# An antibody Fv against a zinc-finger protein

The target was a transcription factor zinc-finger domain-containing protein from unclassified Elusimicrobiota, possibly just one domain of it.

Target sequence: MAHCPKCRVIELEEFDSEKGIKLDQCPECGGRWFDMGELEKSSAHPEKVAQAKIDGPLRPRETDRNCPRCDRAMLNAGFISEFLRADLCQDGHGLWLDKHELHLVDKLLAE

Starting Fv, numbered sequentially along each chain: VH: QVQLVQSGGGLVQPGGSLRVSCAASGFTITDHKLDWVRQAPGKGFEWVGRSRYISDKWTTEYAASVRGRFTISRHTSEDLLYLELNTVKTEDTAVYFCARELKVPTEIGLSTRGFDIWGQGTMVTVSS VL: DIQMTQSPSSVSASVGDRVIITCRASQGIEKFLAWYQQKPGRAPRLLIYDASKLQSGVPSRFSGRGSGTEFTLTINSLQPEDFATYYCQQDHKRLYTFGGGTKVEIK

All structures were predictions, and effects on binding were inferred from their interface scores rather than measured.

## CDR-H2 and CDR-L3

Round 1 combined VH R52V and I54S. R52 had grazed target N66 and A73, while I54 lay against target E62, T63 and D64. The pair was inferior to the starting design by the score. No reliable pose emerged, so new contacts were unknown, but two shorter side chains may have left this surface poorly covered.

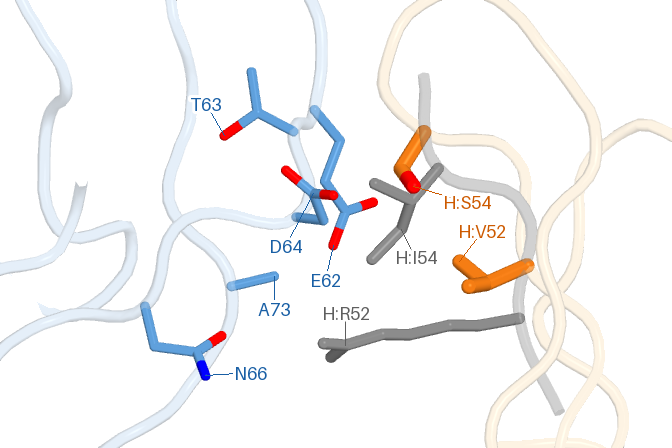
VH R52V and I54S near target E62, T63, D64 and N66, with old side chains gray, new ones orange and target residues blue. The close-ups each come from a single predicted structure, whose polar contacts are dashed; only those that persist from model to model count as bonds in the text.

Round 2 made VL H92S and K93R. H92 had brushed target R69, C70, R72 and H93, and K93 rested on R69 and C70, hydrogen-bonding to the R69 backbone. These replacements were expected to hurt. The placement was uncertain, though serine might have been too small to reach the target loop.

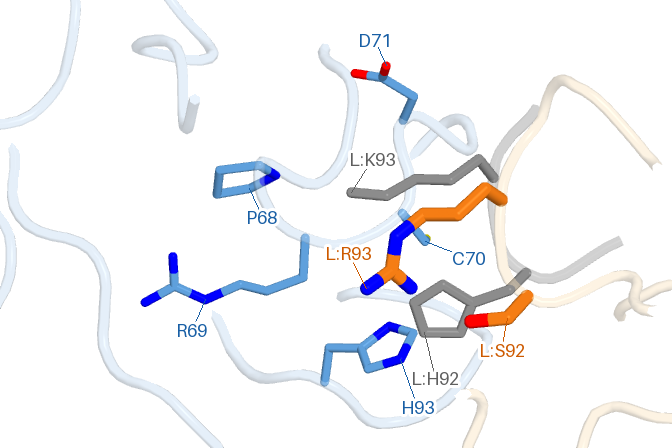
VL H92S and K93R beside target R69, C70 and H93.

In round 3, VL K93L altered that same lysine, and VH S111D replaced a serine hydrogen-bonded to target D91. By the score this variant was inferior, and its pose was unresolved. Aspartate could have repelled target D91, while leucine's side chain cannot donate a hydrogen bond.

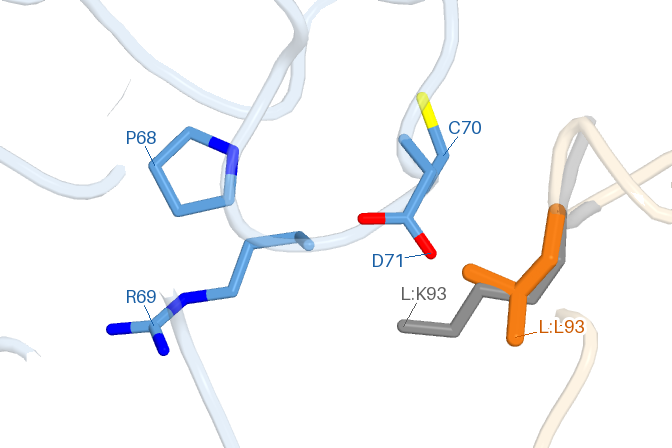
VL K93L, overlaid on the earlier pose, near target P68 to D71.

Round 4 paired VH I54F, at the contact with target E62 to D64, with VL Y96T, at a hydrogen bond to target R72. The combination was expected to hurt and gave no dependable pose. Phenylalanine may have been too bulky, or threonine too short.

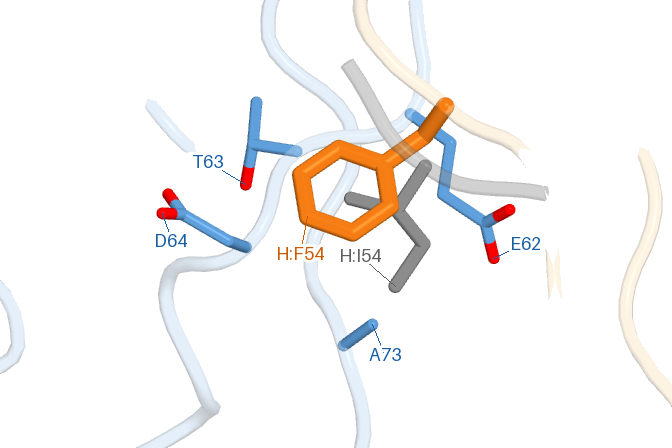
VH I54F beside target E62, T63 and D64.

Round 5 tried VL K93W, again at the contact with target R69 and C70, together with VH R113K. R113 had formed a salt bridge with target D91 while lying near the like charge of target R72. The result was inferior by the score. No trustworthy pose showed why, although tryptophan's large ring might have crowded the loop.

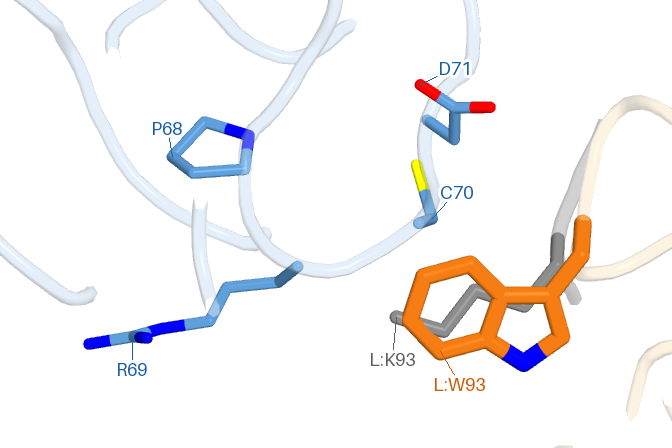
VL K93W near target P68 to D71.

## CDR-H3 and its neighbors

Round 6 combined VH S55A, at a faint contact with target E62 to D64, and VH S111D, at the hydrogen bond to target D91. Together they were expected to hurt. The binder could not be placed reliably, and repulsion between the aspartates was again a plausible cause.

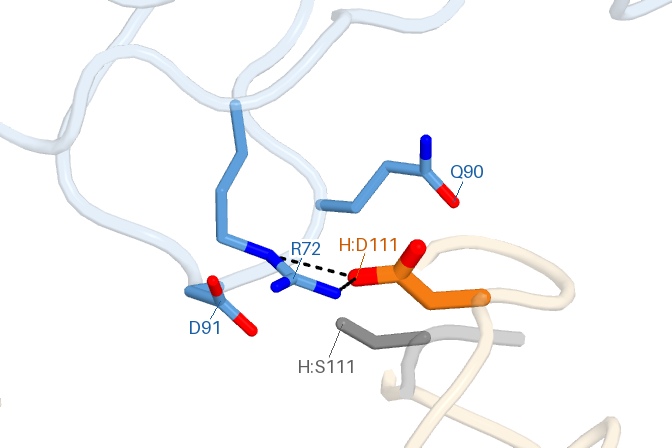
VH S111D near target R72, Q90 and D91.

Round 7 changed the same serine with VH S111G and added VH R52K, where arginine had skimmed target N66 and A73. The score marked the pair as inferior, and the pose stayed doubtful. Glycine brings no charge, so simply losing the serine hydroxyl may have mattered, though R52K could also have contributed.

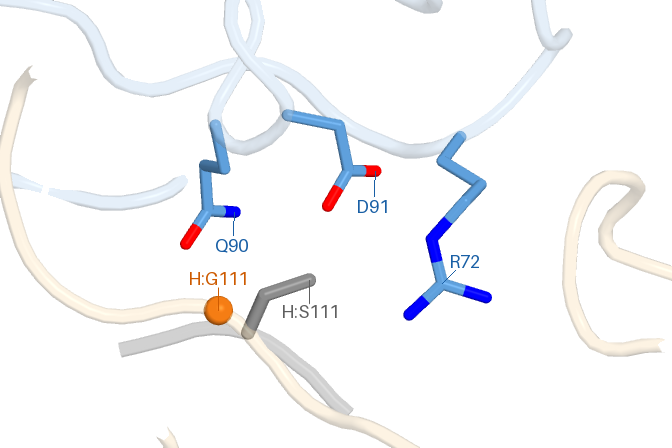
VH S111G near target R72, Q90 and D91.

Round 8 altered two VH partners of target D91, with S111E and R113K. This was expected to hurt, and no convincing pose was found. Glutamate would have put a negative charge where a hydroxyl had met the target's carboxylate.

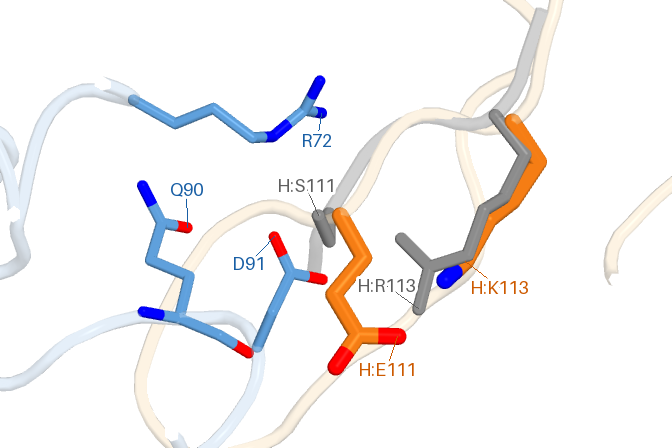
VH S111E and R113K, overlaid on the earlier pose, near target R72, Q90 and D91.

## The loops facing target C70 and Q90

Round 9 made VL H92Q and K93R, replacing the histidine that lightly touched the target and the lysine bonded to the target R69 backbone. This variant was superior by the score and became the working design. Both new residues packed against target C70, and R93 kept the backbone hydrogen bond, although VL R94 lost some contact with target D71. Round 2 had differed only in having serine at VL 92, so glutamine was preferred there, perhaps for its longer reach.

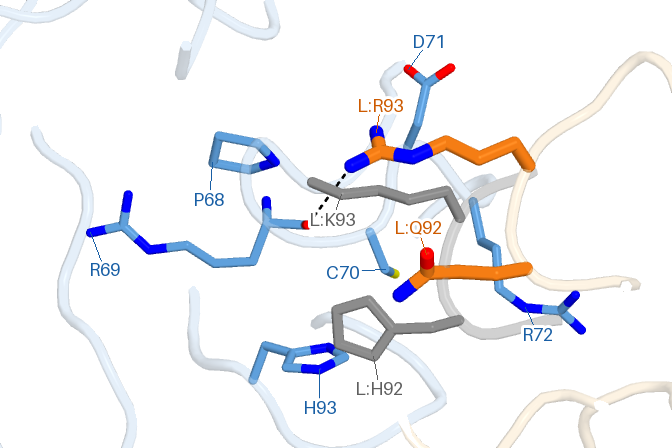
VL H92Q and K93R beside target R69, C70, R72 and H93.

Round 10 introduced VH T106S and I108L. T106 had hydrogen-bonded to the target Q90 backbone, and I108 sat against target L88 and Q90. Relative to the new working design, the pair was expected to hurt greatly, and its pose was unreliable. Both replacements remove branching next to the backbone, which may have shaped the loop.

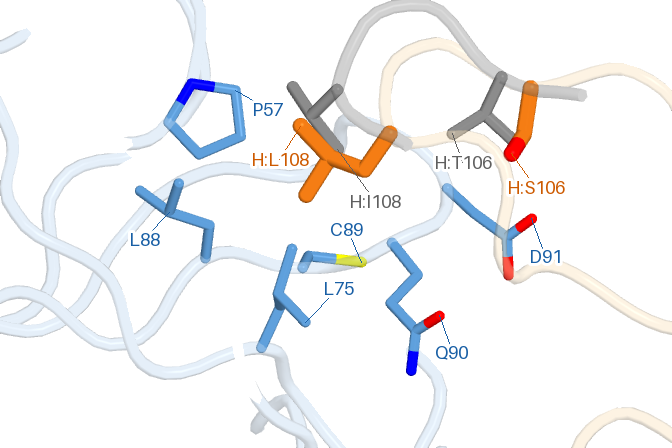
VH T106S and I108L near target L75, L88 and Q90.

Round 11 joined VH R113N, at the salt bridge to target D91, with VL Q92E, at the contact with target C70. The variant was far inferior by the score and lacked a credible pose. Asparagine cannot form a salt bridge, and glutamate may have been unwelcome near a cysteine that could bind zinc.

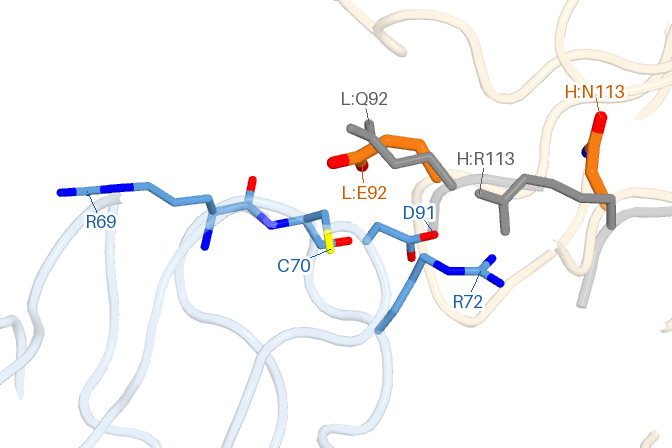
VH R113N and VL Q92E, overlaid on the earlier pose, near target C70, R72 and D91.

## The rim and CDR1 loops

Round 12 tested VH D56N and VL Y96F. In the working design, these positions only grazed target R61 and R72, respectively. The replacements were expected to hurt. The pose was uncertain, and such faint original contacts did not explain the result.

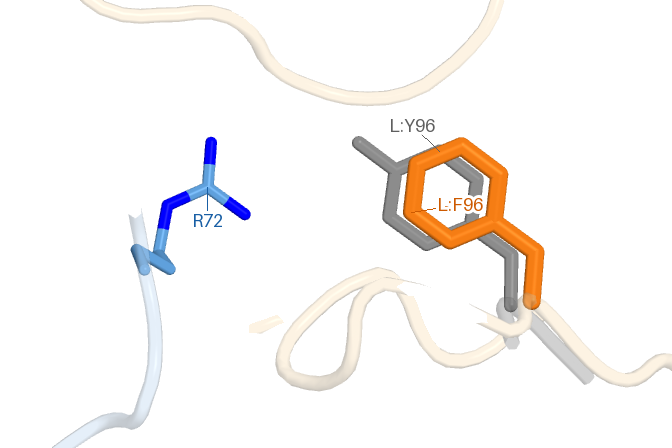
VL Y96F near target R72.

Round 13 made VH K33N, at a salt bridge with target E62, and VH I108R, at the packing against target L88 and Q90. By the score the pair was inferior, with no secure placement. Losing the bridge or pushing a charge against a leucine could each have been responsible.

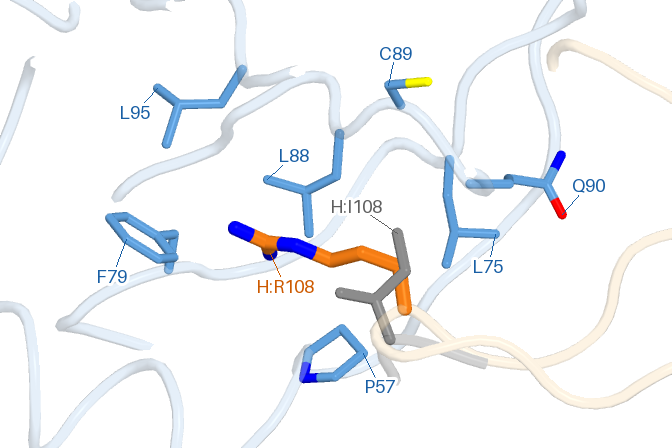
VH I108R, overlaid on the earlier pose, near target L75, L88 and Q90.

Round 14 combined VL F32Y and L95P. F32 had rested on target D91 and H93, whereas L95 had no persistent target contact. The variant was far superior by the score and became the working design. Y32 hydrogen-bonded to target D91 and packed against C70, R72 and H93, while P95 still made no lasting contact. VH R52 gained a hydrogen bond to target N66, VH T106 gained packing on target Q90, and VH S55 exchanged one hydrogen bond to the target E62 backbone for another. The tyrosine hydroxyl plausibly helped, and proline may have stiffened CDR-L3, but neither was tested alone.

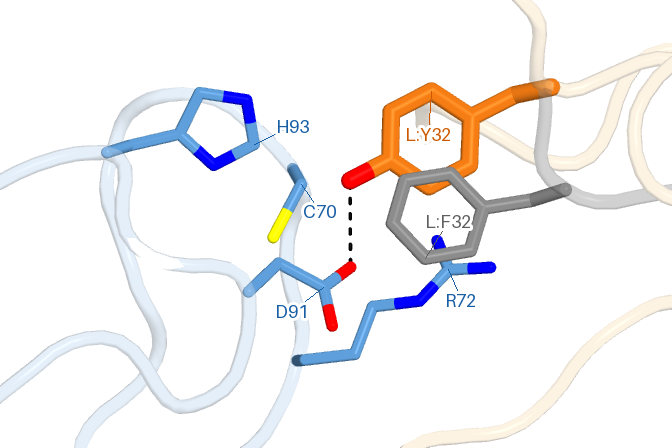
VL F32Y among target C70, R72, D91 and H93.

## Contacts from CDR-H2, CDR-H3 and CDR-L3

Round 15 made VH K57Q and T106H. K57 had brushed target D64, while T106 packed on target Q90 and bonded to its backbone. The pair was expected to hurt severely. The pose shifted, leaving neither new residue in steady contact and breaking the VH K33 salt bridge, along with contacts from VH I54 and S55. Histidine may not have fitted where threonine had.

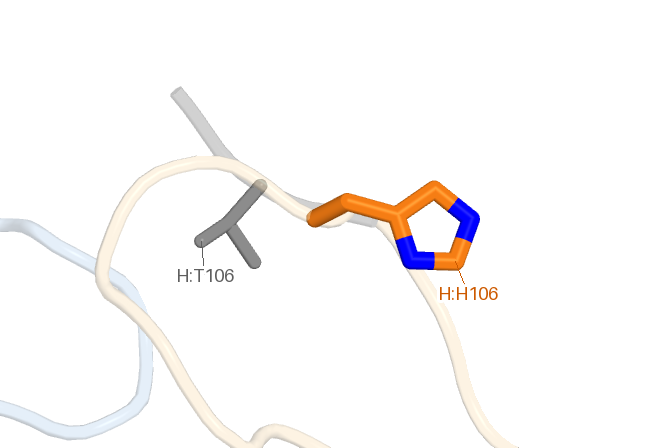
VH T106H, with the old binder overlaid on the new pose and no target residue near enough to draw.

Round 16 tried VH R113K, at the salt bridge to target D91, and VL R93K. R93 by now lay on target R69 and bonded to the backbones of target M1 and P68. The score was essentially unchanged, so the working design stayed. Both lysines preserved these contacts, and K93 also touched target D71, suggesting that either long, positive side chain could serve.

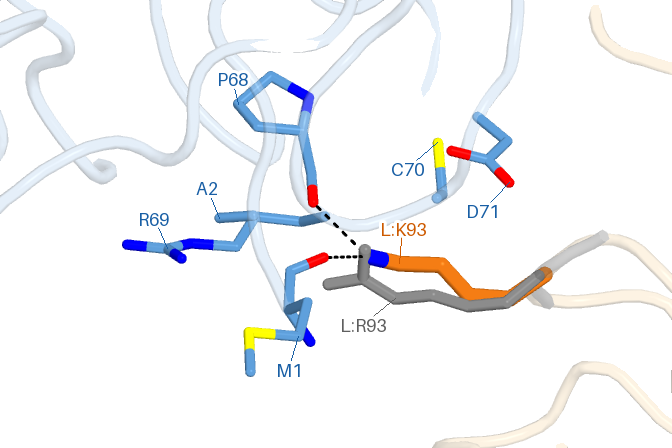
VL R93K near target M1, P68, R69 and D71.

Round 17 paired VL R93H, at those same contacts, with VL D91N. VL D91 had held target R72 through a salt bridge and a backbone hydrogen bond. The replacements were expected neither to help nor to hurt and were not kept. A hydrogen bond from N91 took the place of the salt bridge, while VL H93 gave up its bonds to target M1 and P68 for one to D71. The new bonds may have offset the losses.

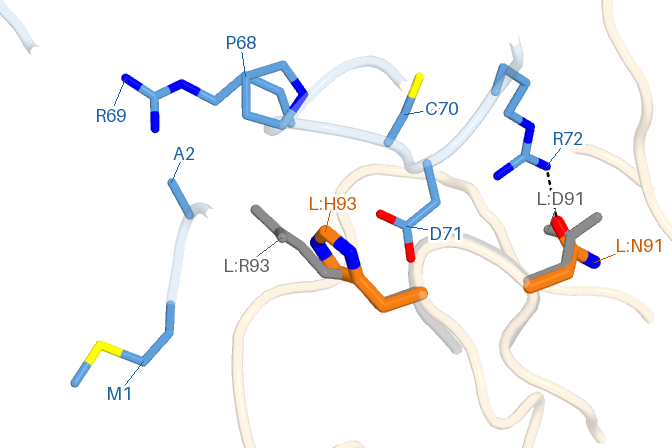
VL D91N and R93H near target R69, D71 and R72.

## What the target wants

The best design came from round 14 and carried VL F32Y, H92Q, K93R and L95P. It was far superior to the start by the score, with a predicted interface of moderate confidence.

Its sequence: VH: QVQLVQSGGGLVQPGGSLRVSCAASGFTITDHKLDWVRQAPGKGFEWVGRSRYISDKWTTEYAASVRGRFTISRHTSEDLLYLELNTVKTEDTAVYFCARELKVPTEIGLSTRGFDIWGQGTMVTVSS VL: DIQMTQSPSSVSASVGDRVIITCRASQGIEKYLAWYQQKPGRAPRLLIYDASKLQSGVPSRFSGRGSGTEFTLTINSLQPEDFATYYCQQDQRRPYTFGGGTKVEIK

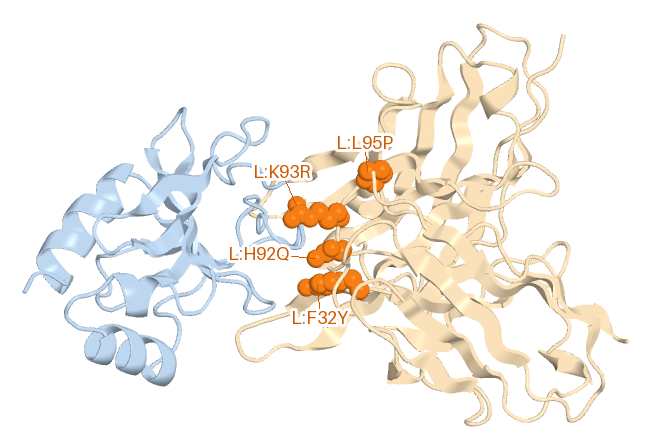
The whole final complex, with the target pale blue, the binder pale orange and side chains differing from the start as orange spheres.

The predictions favored surrounding target D91 with hydrogen-bond donors and positive charge: serine at VH 111, arginine or lysine at VH 113, and tyrosine at VL 32. Beside them, they favored keeping VH T106 on target Q90 and hydrophobic VH I108 on target L75 and L88. Target E62 to N66 was held by positive VH K33, the hydrogen bonds of VH R52 and S55, and the packing of VH I54.

Along target R69 to R72, the models favored glutamine at VL 92, a hydrogen-bond donor such as arginine, lysine or histidine at VL 93, and aspartate or asparagine at VL 91. VL R94 paired with target D71, and proline at VL 95 accompanied the largest gain.

The predictions argued against acids or glycine at VH 111, serine or glutamate at VL 92, leucine or tryptophan at VL 93, and changes to VH I54, T106, I108 or VL Y96. Because replacements came in pairs, most of these preferences remained inferences about the individual positions.